Engineer: The target is the nucleoside diphosphate kinase regulator from Oligoflexus, possibly just one domain of it: MKTNNSIIISERDYNDLVNMLESLSTSDFRKASFLEEEMLRAEIVESGNMPPEVVAMNSNVRFVDMESGEVLGVQVTYPWDSNIDEGKVSVLAPLGSALLGLGVGQEIAWPLPNGRTKNLRVVRVEKETESAVAM

The starting design is an 89-residue minibinder: SEEEEELKEELREEFKELREAIRRLVEEREEKAARGGGDVEEIEEKIEKLKRLMRAILRVRGKVKDPEVLEEFLEIFREQREKLLEFIQ

Predicted starting complex, target first:
């Protein structure tokens, strides 16, 4: 859930993301800049207090392109788990970074490779096999 | 607190300084590599140390709430960045 241009990240995910960033090669350095900026502004909450409707690492997310009405779904993953054919997007990819920490109903601008942006709205957040996690 | 939030903003600015320093060193490394230069190892070491400082900032941002401790870390990060960017042999 976004507050004051910040996102919500659990303590567990925040620590794991720092570990991931520590392992990145210099060639991946530029890929991390958007995520790093979000983390520098993040509201960090205890893992047990993470709202179930907020996108976290490994969440299955459904979102809608507010201009086209198209509904899309991805899983936000660490880079080593990413697989575009399975809909698993890296948190370092523009879409993964943009979705992390949003709550259901929140909107963000998604940067496209061509320099344009899309307006996205999160409509559903689920854990893989635990989608019934409390609302 | 207002004091905590001000120091967190200073950490963010220090992080940006480190990111910019790395960008410049990466460009220098690429220029030396294109000319067949043999000194890229020193540049790479500096880059890695600056990256570690950036990650340390993120860890401190995530763990530390005490303004006095935040300020102590901030001064350490600044000092370390300055030392790494001074090319004293």
């Amino acid at each position: 859930m976004k507050t004051n241009n910040s996102i919500i990240i659990s303590e567990r995910d925040y620590n794991d993301l720092v570990n991931m960033l520590e392992s990145l090669s210099t060639s991946d350095f530029r890929k991390a800049s958007f995520l790093e900026e979000e983390m520098l502004r993040a509201e960090i909450v205890e893992s047990g207090n993470m709202p179930p409707e907020v996108v976290a690492m490994n969440s299955n997310v459904r979102f809608v392109d507010m201009e086209s009405g198209e509904v899309l779904g991805v899983q936000v993953t660490y880079p080593w788990d990413s697989n575009i054919d399975e809909g698993k997007v890296s948190v370092l990819a523009p879409l993964g970074s943009a979705l992390l920490g949003l709550g259901v109903g929140q909107e963000i601008a998604w940067p496209l490779p061509n320099g344009r942006t899309k307006n996205l709205r999160v409509v559903r957040v689920e854990k893989e096999t635990e989608s019934a996690v409390a609302m | 607190s207002e004091e905590e939030e001000e120091l967190k903003e200073e950490l963010r600015e220090e992080f940006k300084e480190l990111r910019e320093a790395i960008r410049r060193l990466v460009e220098e490394r690429e220029e030396k590599a294109a000319r067949g230069g043999g000194d890229v190892e020193e540049i790479e070491e500096k880059i890695e140390k600056l990256k570690r400082l950036m990650r340390a900032i993120l860890r401190v941002r995530g763990k530390v709430k005490d303004p006095e401790v935040l300020e102590e870390f901030l001064e350490i990060f600044r000092e370390q960045r300055e030392k790494l960017l001074e090319f004293i042999q």

How does it sit?

Analyst: Two binder helices lie against a mostly helical patch of the target. From the first, Phe15 rests against target Glu36 and Leu40, Ile22 meets target Phe29, and Arg12 and Arg19 form salt bridges with target Glu37 and Glu36. From the second, Arg55 reaches target Leu21, Glu22 and Glu36, Leu58 lies against target Val18 and Leu40, and Arg59 pairs with target Glu22. The structures and binding changes all come from a prediction model, and none is measured.

Engineer: What happens in the binder mutant with Arg19→His and Lys51→Ile?

Analyst: Predicted binding is essentially unchanged. His19 loses arginine's salt bridge to target Glu36 and only grazes target Phe29 and Ser33. Ile51 trades a hydrogen bond to target Thr26 for nonpolar contact with Thr26 and Phe29. The effects may offset each other, or both may be small. The starting design remains the current lead.

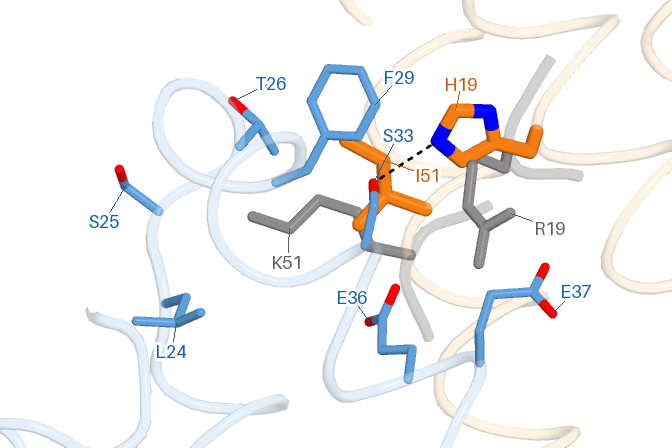
Arg19→His and Lys51→Ile near target Thr26, Phe29, Ser33 and Glu36, with old side chains gray, new ones orange and target residues blue. Throughout, dashed lines are the polar contacts of just the one model drawn; the text follows the consensus of the predictions, so the two can differ.

Engineer: What about Lys63→Met, on the second helix?

Analyst: It makes no appreciable difference to predicted binding, so it is not kept. The lysine only brushes target Asn15, and methionine has no lasting contact, which suggests this position contributes little.

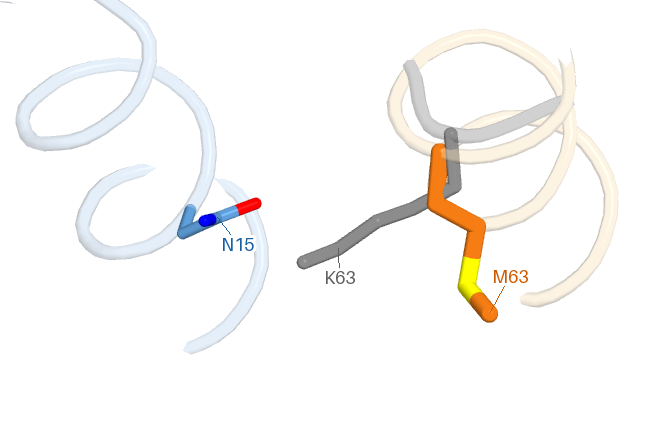
Lys63→Met beside target Asn15.

Engineer: And Phe15→Tyr with Arg19→Lys?

Analyst: That pair is predicted to impair binding. Tyr15 stays against target Glu36 and Leu40 and adds a hydrogen bond to Glu36. Lys19 keeps the salt bridge to Glu36 and gains a hydrogen bond to target Ser33, but leaves target Phe29. Polar groups must shed water to pair up, so the new bonds may bring little net benefit, though neither substitution can be blamed alone.

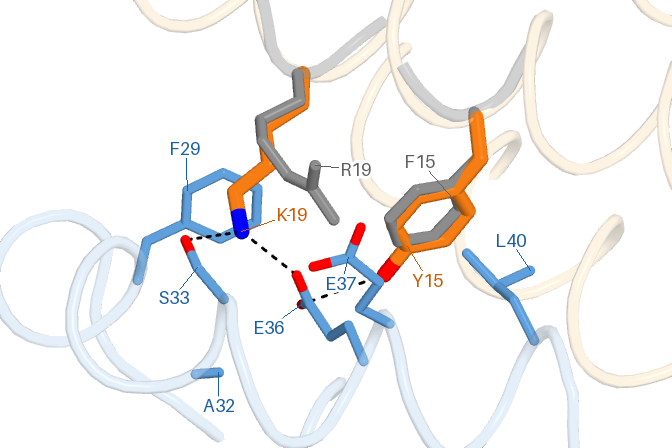
Phe15→Tyr and Arg19→Lys with target Phe29, Ser33, Glu36 and Leu40.

Engineer: How does Val26→Ile with Arg61→Leu fare?

Analyst: It gives a predicted gain and becomes the current lead. On the first helix, the longer Ile26 reaches target Thr26, where valine had no stable contact. On the second, Leu61 gives up arginine's hydrogen bonds to the backbone of target Leu40 and Ala42, and lightly touches target Tyr14 and Leu40. Binder Arg12 also loses its salt bridge to target Glu37. Added nonpolar contact may outweigh those losses, but the credit belongs to the pair.

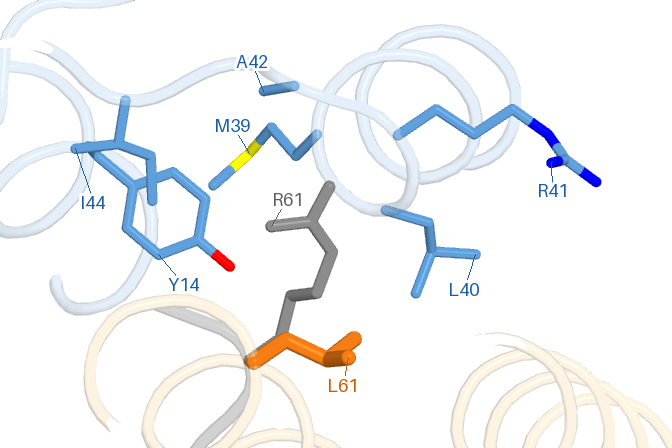
Arg61→Leu near target Tyr14, Leu40 and Ala42.

Engineer: Building on that, what does Arg59→Tyr do?

Analyst: Predicted binding is weaker. Arg59 lies against target Val18, hydrogen-bonds to target Asn19 and forms a salt bridge with target Glu22, while tyrosine holds none of these. The site appears to suit a long, flexible chain with a positive tip, so arginine stays.

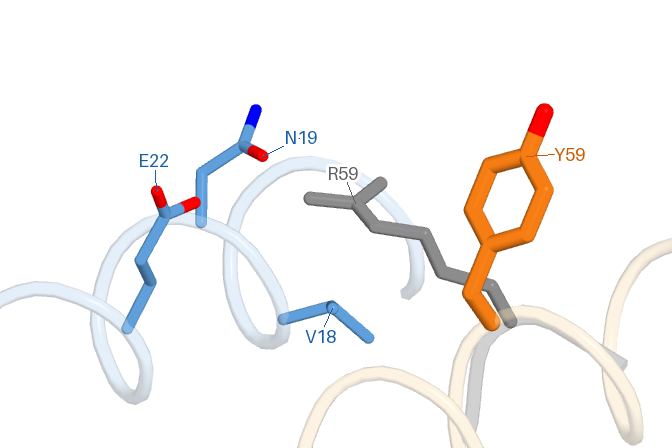
Arg59→Tyr with target Val18, Asn19 and Glu22.

Engineer: Suppose the substitution is Phe15→Ile.

Analyst: The result is a large predicted loss. Isoleucine still meets target Leu40 but no longer covers target Glu36, and nearby binder Arg12 loses contact with target Arg41. A new salt bridge between binder Glu30 and target Arg30 does not make up for it. Being hydrophobic seems insufficient here; the ring's reach and flat shape probably matter.

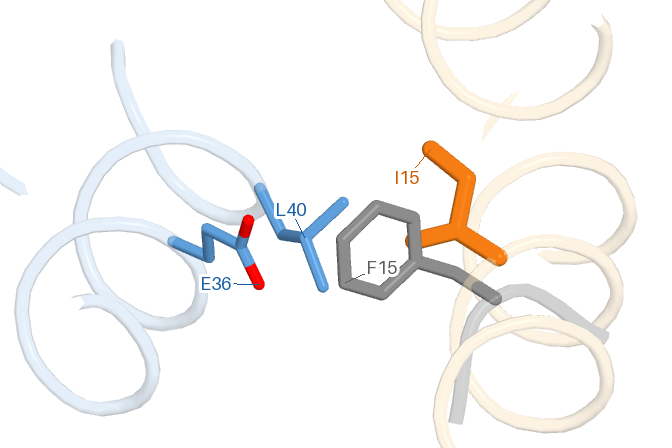
Phe15→Ile against target Glu36 and Leu40.

Engineer: What comes of Leu58→Asn together with Arg59→Asn?

Analyst: Predicted binding is far weaker, and the mutant has no reliable placement on the target, so its contacts cannot be read. In the current lead, both positions lie against target Val18, with Leu58 also meeting target Leu40 and Arg59 pairing with target Glu22. Short, polar asparagines would plausibly supply neither the hydrophobic cover nor the charge.

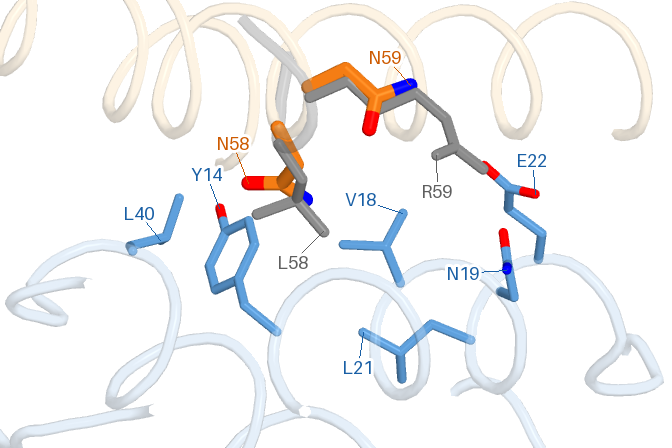
Leu58→Asn and Arg59→Asn near target Val18, Glu22 and Leu40, with the mutant overlaid on the earlier design's pose.

Engineer: And Phe15→Leu combined with Arg59→Thr?

Analyst: These are predicted to impair binding severely, and how the mutant sits is again uncertain. It removes the ring over target Glu36 and Leu40 along with the charge facing target Glu22. Each position has already shown a predicted loss when changed alone, so both may contribute.

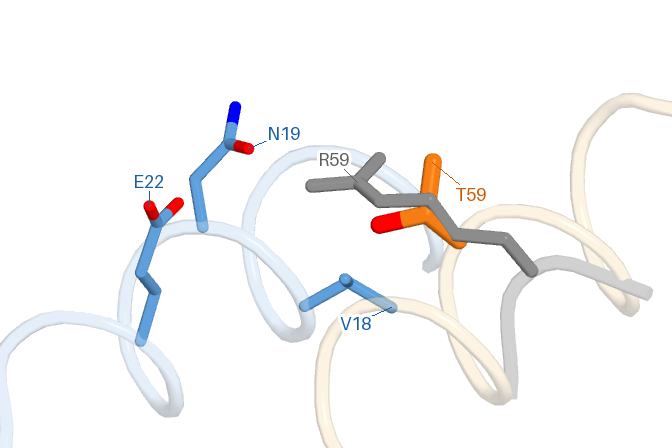
Arg59→Thr with target Val18, Asn19 and Glu22.

Engineer: How about Lys51→Tyr with Leu61→Ile?

Analyst: Together they bring a predicted loss. Tyr51 meets target Phe29 but gives up lysine's hydrogen bonds to target Thr26 and the backbone of target Leu24. Binder Arg19 slips off Phe29, and binder Arg12 off target Arg41. Ile61 skims target Tyr14 and Leu40 much as leucine does. The visible changes point toward position 51, perhaps through its bulk, but this mutant does not isolate it.

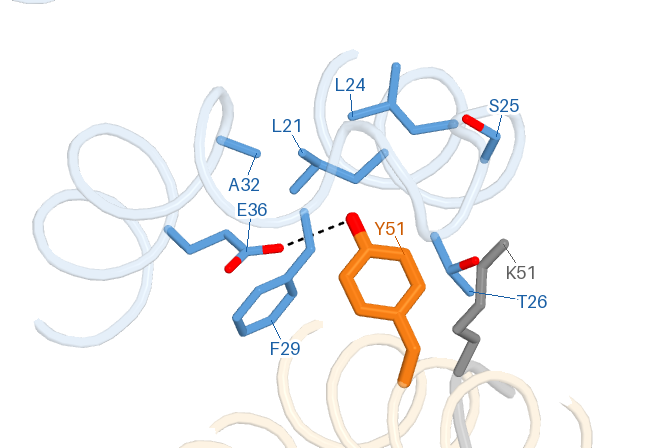
Lys51→Tyr near target Leu24, Thr26 and Phe29.

Engineer: What do Glu27→Lys and Glu48→Met do?

Analyst: They weaken predicted binding. Neither residue at binder position 27 keeps contact with the target, and Met48 loses only glutamate's faint touch on target Thr26. Elsewhere, binder Ile26 leaves Thr26 and binder Arg12 leaves target Arg41, while binder Lys51 gains target Phe29. The substituted residues' own contacts do not explain the loss.

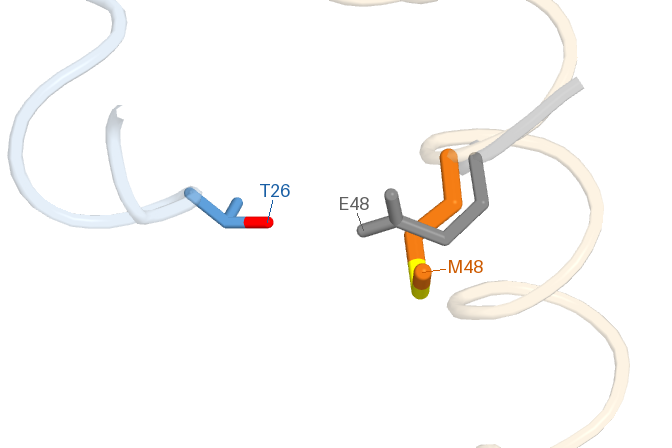
Glu48→Met beside target Thr26.

Engineer: Take Lys51→Glu with Arg59→His.

Analyst: Predicted binding falls sharply. Glu51 swaps its hydrogen bonds to target Leu24 and Thr26 for contact with target Phe29 and a salt bridge to target Arg30. His59 still meets target Val18, but has only a hydrogen bond to target Glu22 and misses target Asn19. Binder Arg12, Arg19 and Ile26 lose contacts too. Shorter and mostly uncharged, histidine is probably a poor stand-in for arginine, although Glu51 may share the blame.

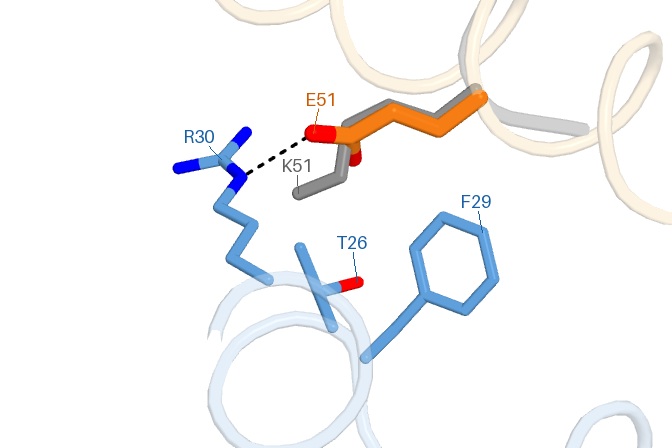
Lys51→Glu with target Thr26, Phe29 and Arg30, with the old binder superimposed on the new pose.

Engineer: What is the outcome for Arg19→Leu and Leu58→Phe?

Analyst: A large predicted loss. Leu19 stays against target Phe29 but cannot form arginine's salt bridges to target Glu36 and Glu37. Phe58 keeps leucine's contacts and adds target Leu21, Glu36 and Met39, so touching more does not ensure a better fit. The ring may crowd the site, or the lost charge may be costly, though the earlier His19 mutant tolerated losing it.

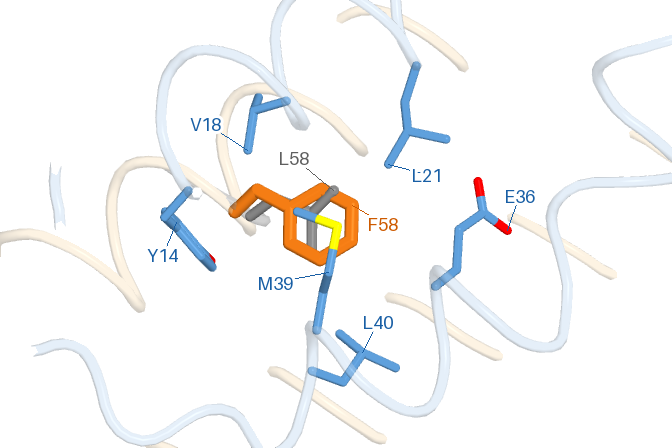
Leu58→Phe among target Tyr14, Val18, Leu21, Glu36, Met39 and Leu40.

Engineer: And Arg55→Tyr, on the second helix?

Analyst: It is predicted to improve binding, and this mutant becomes the current lead. In the previous lead, Arg55 only rests against target Glu22. Tyrosine spreads across target Leu21, Glu22, Phe29 and Glu36, and hydrogen-bonds to Glu36. A ring with a polar tip seems well matched to this mix of hydrophobic and acidic residues. Other binder residues adjust: Arg29 gains a hydrogen bond to target Thr26, Lys51 loses its hydrogen bonds, and Arg19 trades target Glu37 for Ser33 and the Phe29 backbone.

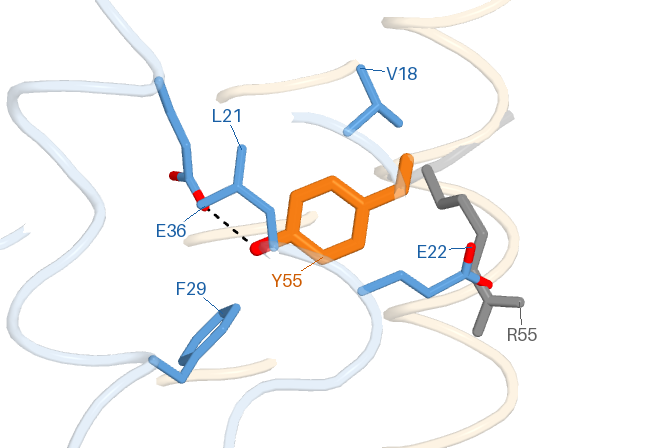
Arg55→Tyr among target Leu21, Glu22, Phe29 and Glu36.

Engineer: From there, what does Arg23→Glu do?

Analyst: Predicted binding stays about level, and the current lead stands. Arg23 has no persistent target contact, and glutamate just skims target Phe29, while binder Lys51 regains its hydrogen bond to the target Leu24 backbone. The charge reversal is probably tolerated because this position is peripheral.

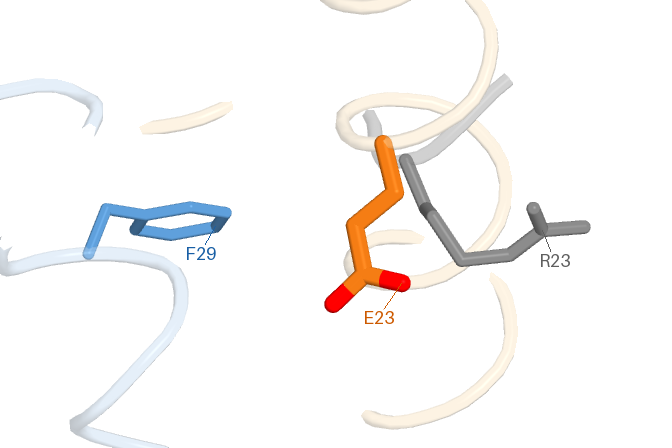
Arg23→Glu beside target Phe29.

Engineer: What about the binder's Arg29→Leu?

Analyst: There is no clear predicted gain or loss, so it is not carried forward. Leucine replaces the hydrogen bond to target Thr26 with a glancing contact. Binder Tyr55 leaves target Phe29, while binder Arg19 regains target Glu37 and binder Arg23 hydrogen-bonds to target Ser33. The bond from Arg29 looks dispensable, perhaps because other contacts compensate.

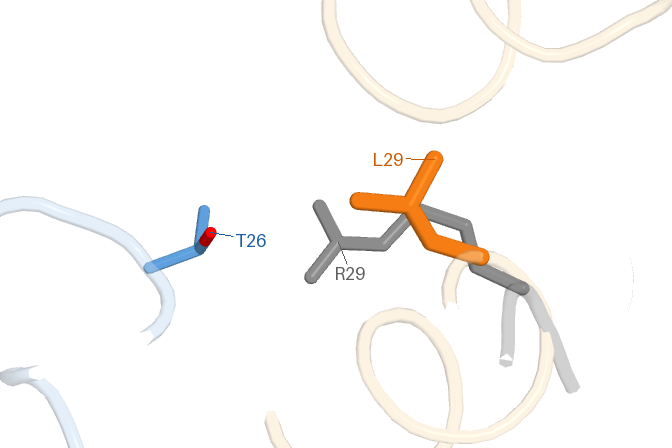
Arg29→Leu beside target Thr26.

Engineer: And Ile22→Tyr with Arg59→Ser?

Analyst: Predicted binding is much weaker. Tyr22 lies against target Phe29, as isoleucine does, but little Ser59 scarcely reaches target Val18 and Glu22, losing the salt bridge and the hydrogen bond to target Asn19. Binder Leu58 also leaves Val18, and binder Arg29 and Glu30 lose their polar contacts. This fits the other losses at position 59, though Tyr22 could contribute.

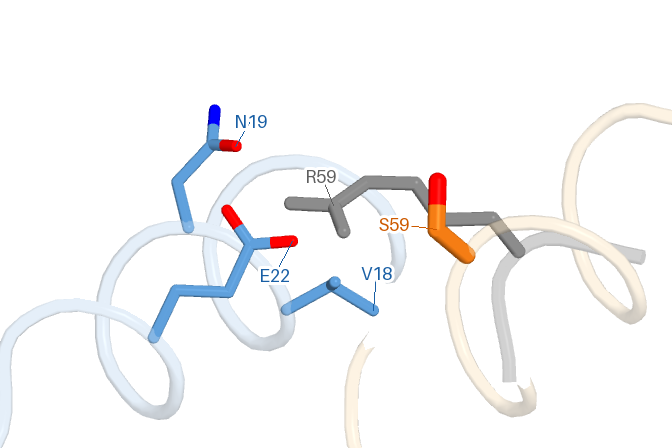
Arg59→Ser with target Val18, Asn19 and Glu22.

Engineer: Which design comes out best overall?

Analyst: The one carrying Val26→Ile, Arg61→Leu and Arg55→Tyr, with a confidently modelled interface and a large predicted gain over the start. Its sequence is: SEEEEELKEELREEFKELREAIRRLIEEREEKAARGGGDVEEIEEKIEKLKRLMYAILRVLGKVKDPEVLEEFLEIFREQREKLLEFIQ

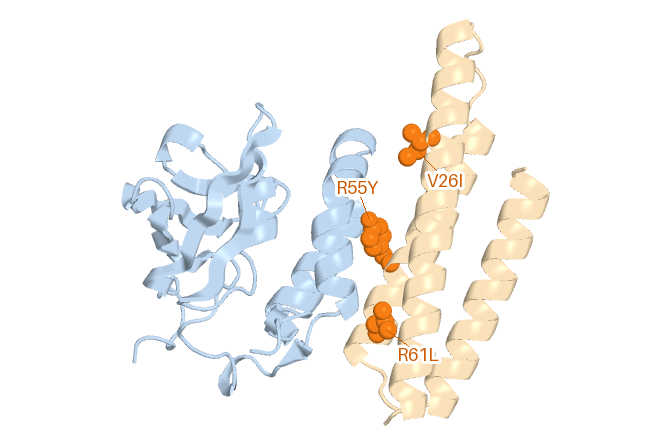
The whole final complex, with the target pale blue, the binder pale orange and the side chains that differ from the start as orange spheres.

Engineer: So what does this target want from a binder?

Analyst: The predictions favor hydrophobic cover over target Val18, Leu21, Phe29 and Leu40, with polar partners for target Glu22 and Glu36. The clearest binder preferences are phenylalanine at 15, spanning Glu36 and Leu40; tyrosine at 55, joining hydrophobic contact to a hydrogen bond; and arginine at 59, reaching Val18, Asn19 and Glu22.

With less certainty, since they changed only in pairs, the predictions favor leucine at 58, arginine at 19, isoleucine at 22, and Ile26 together with Leu61. Binder positions 23, 29 and 63 tolerate the substitutions tried.

The predictions argue against replacing Arg59 with a neutral side chain or trading the ring at 15 for a smaller aliphatic one. They also warn against adding bulk or hydrogen bonds for their own sake, since several mutants gain contacts while predicted binding weakens.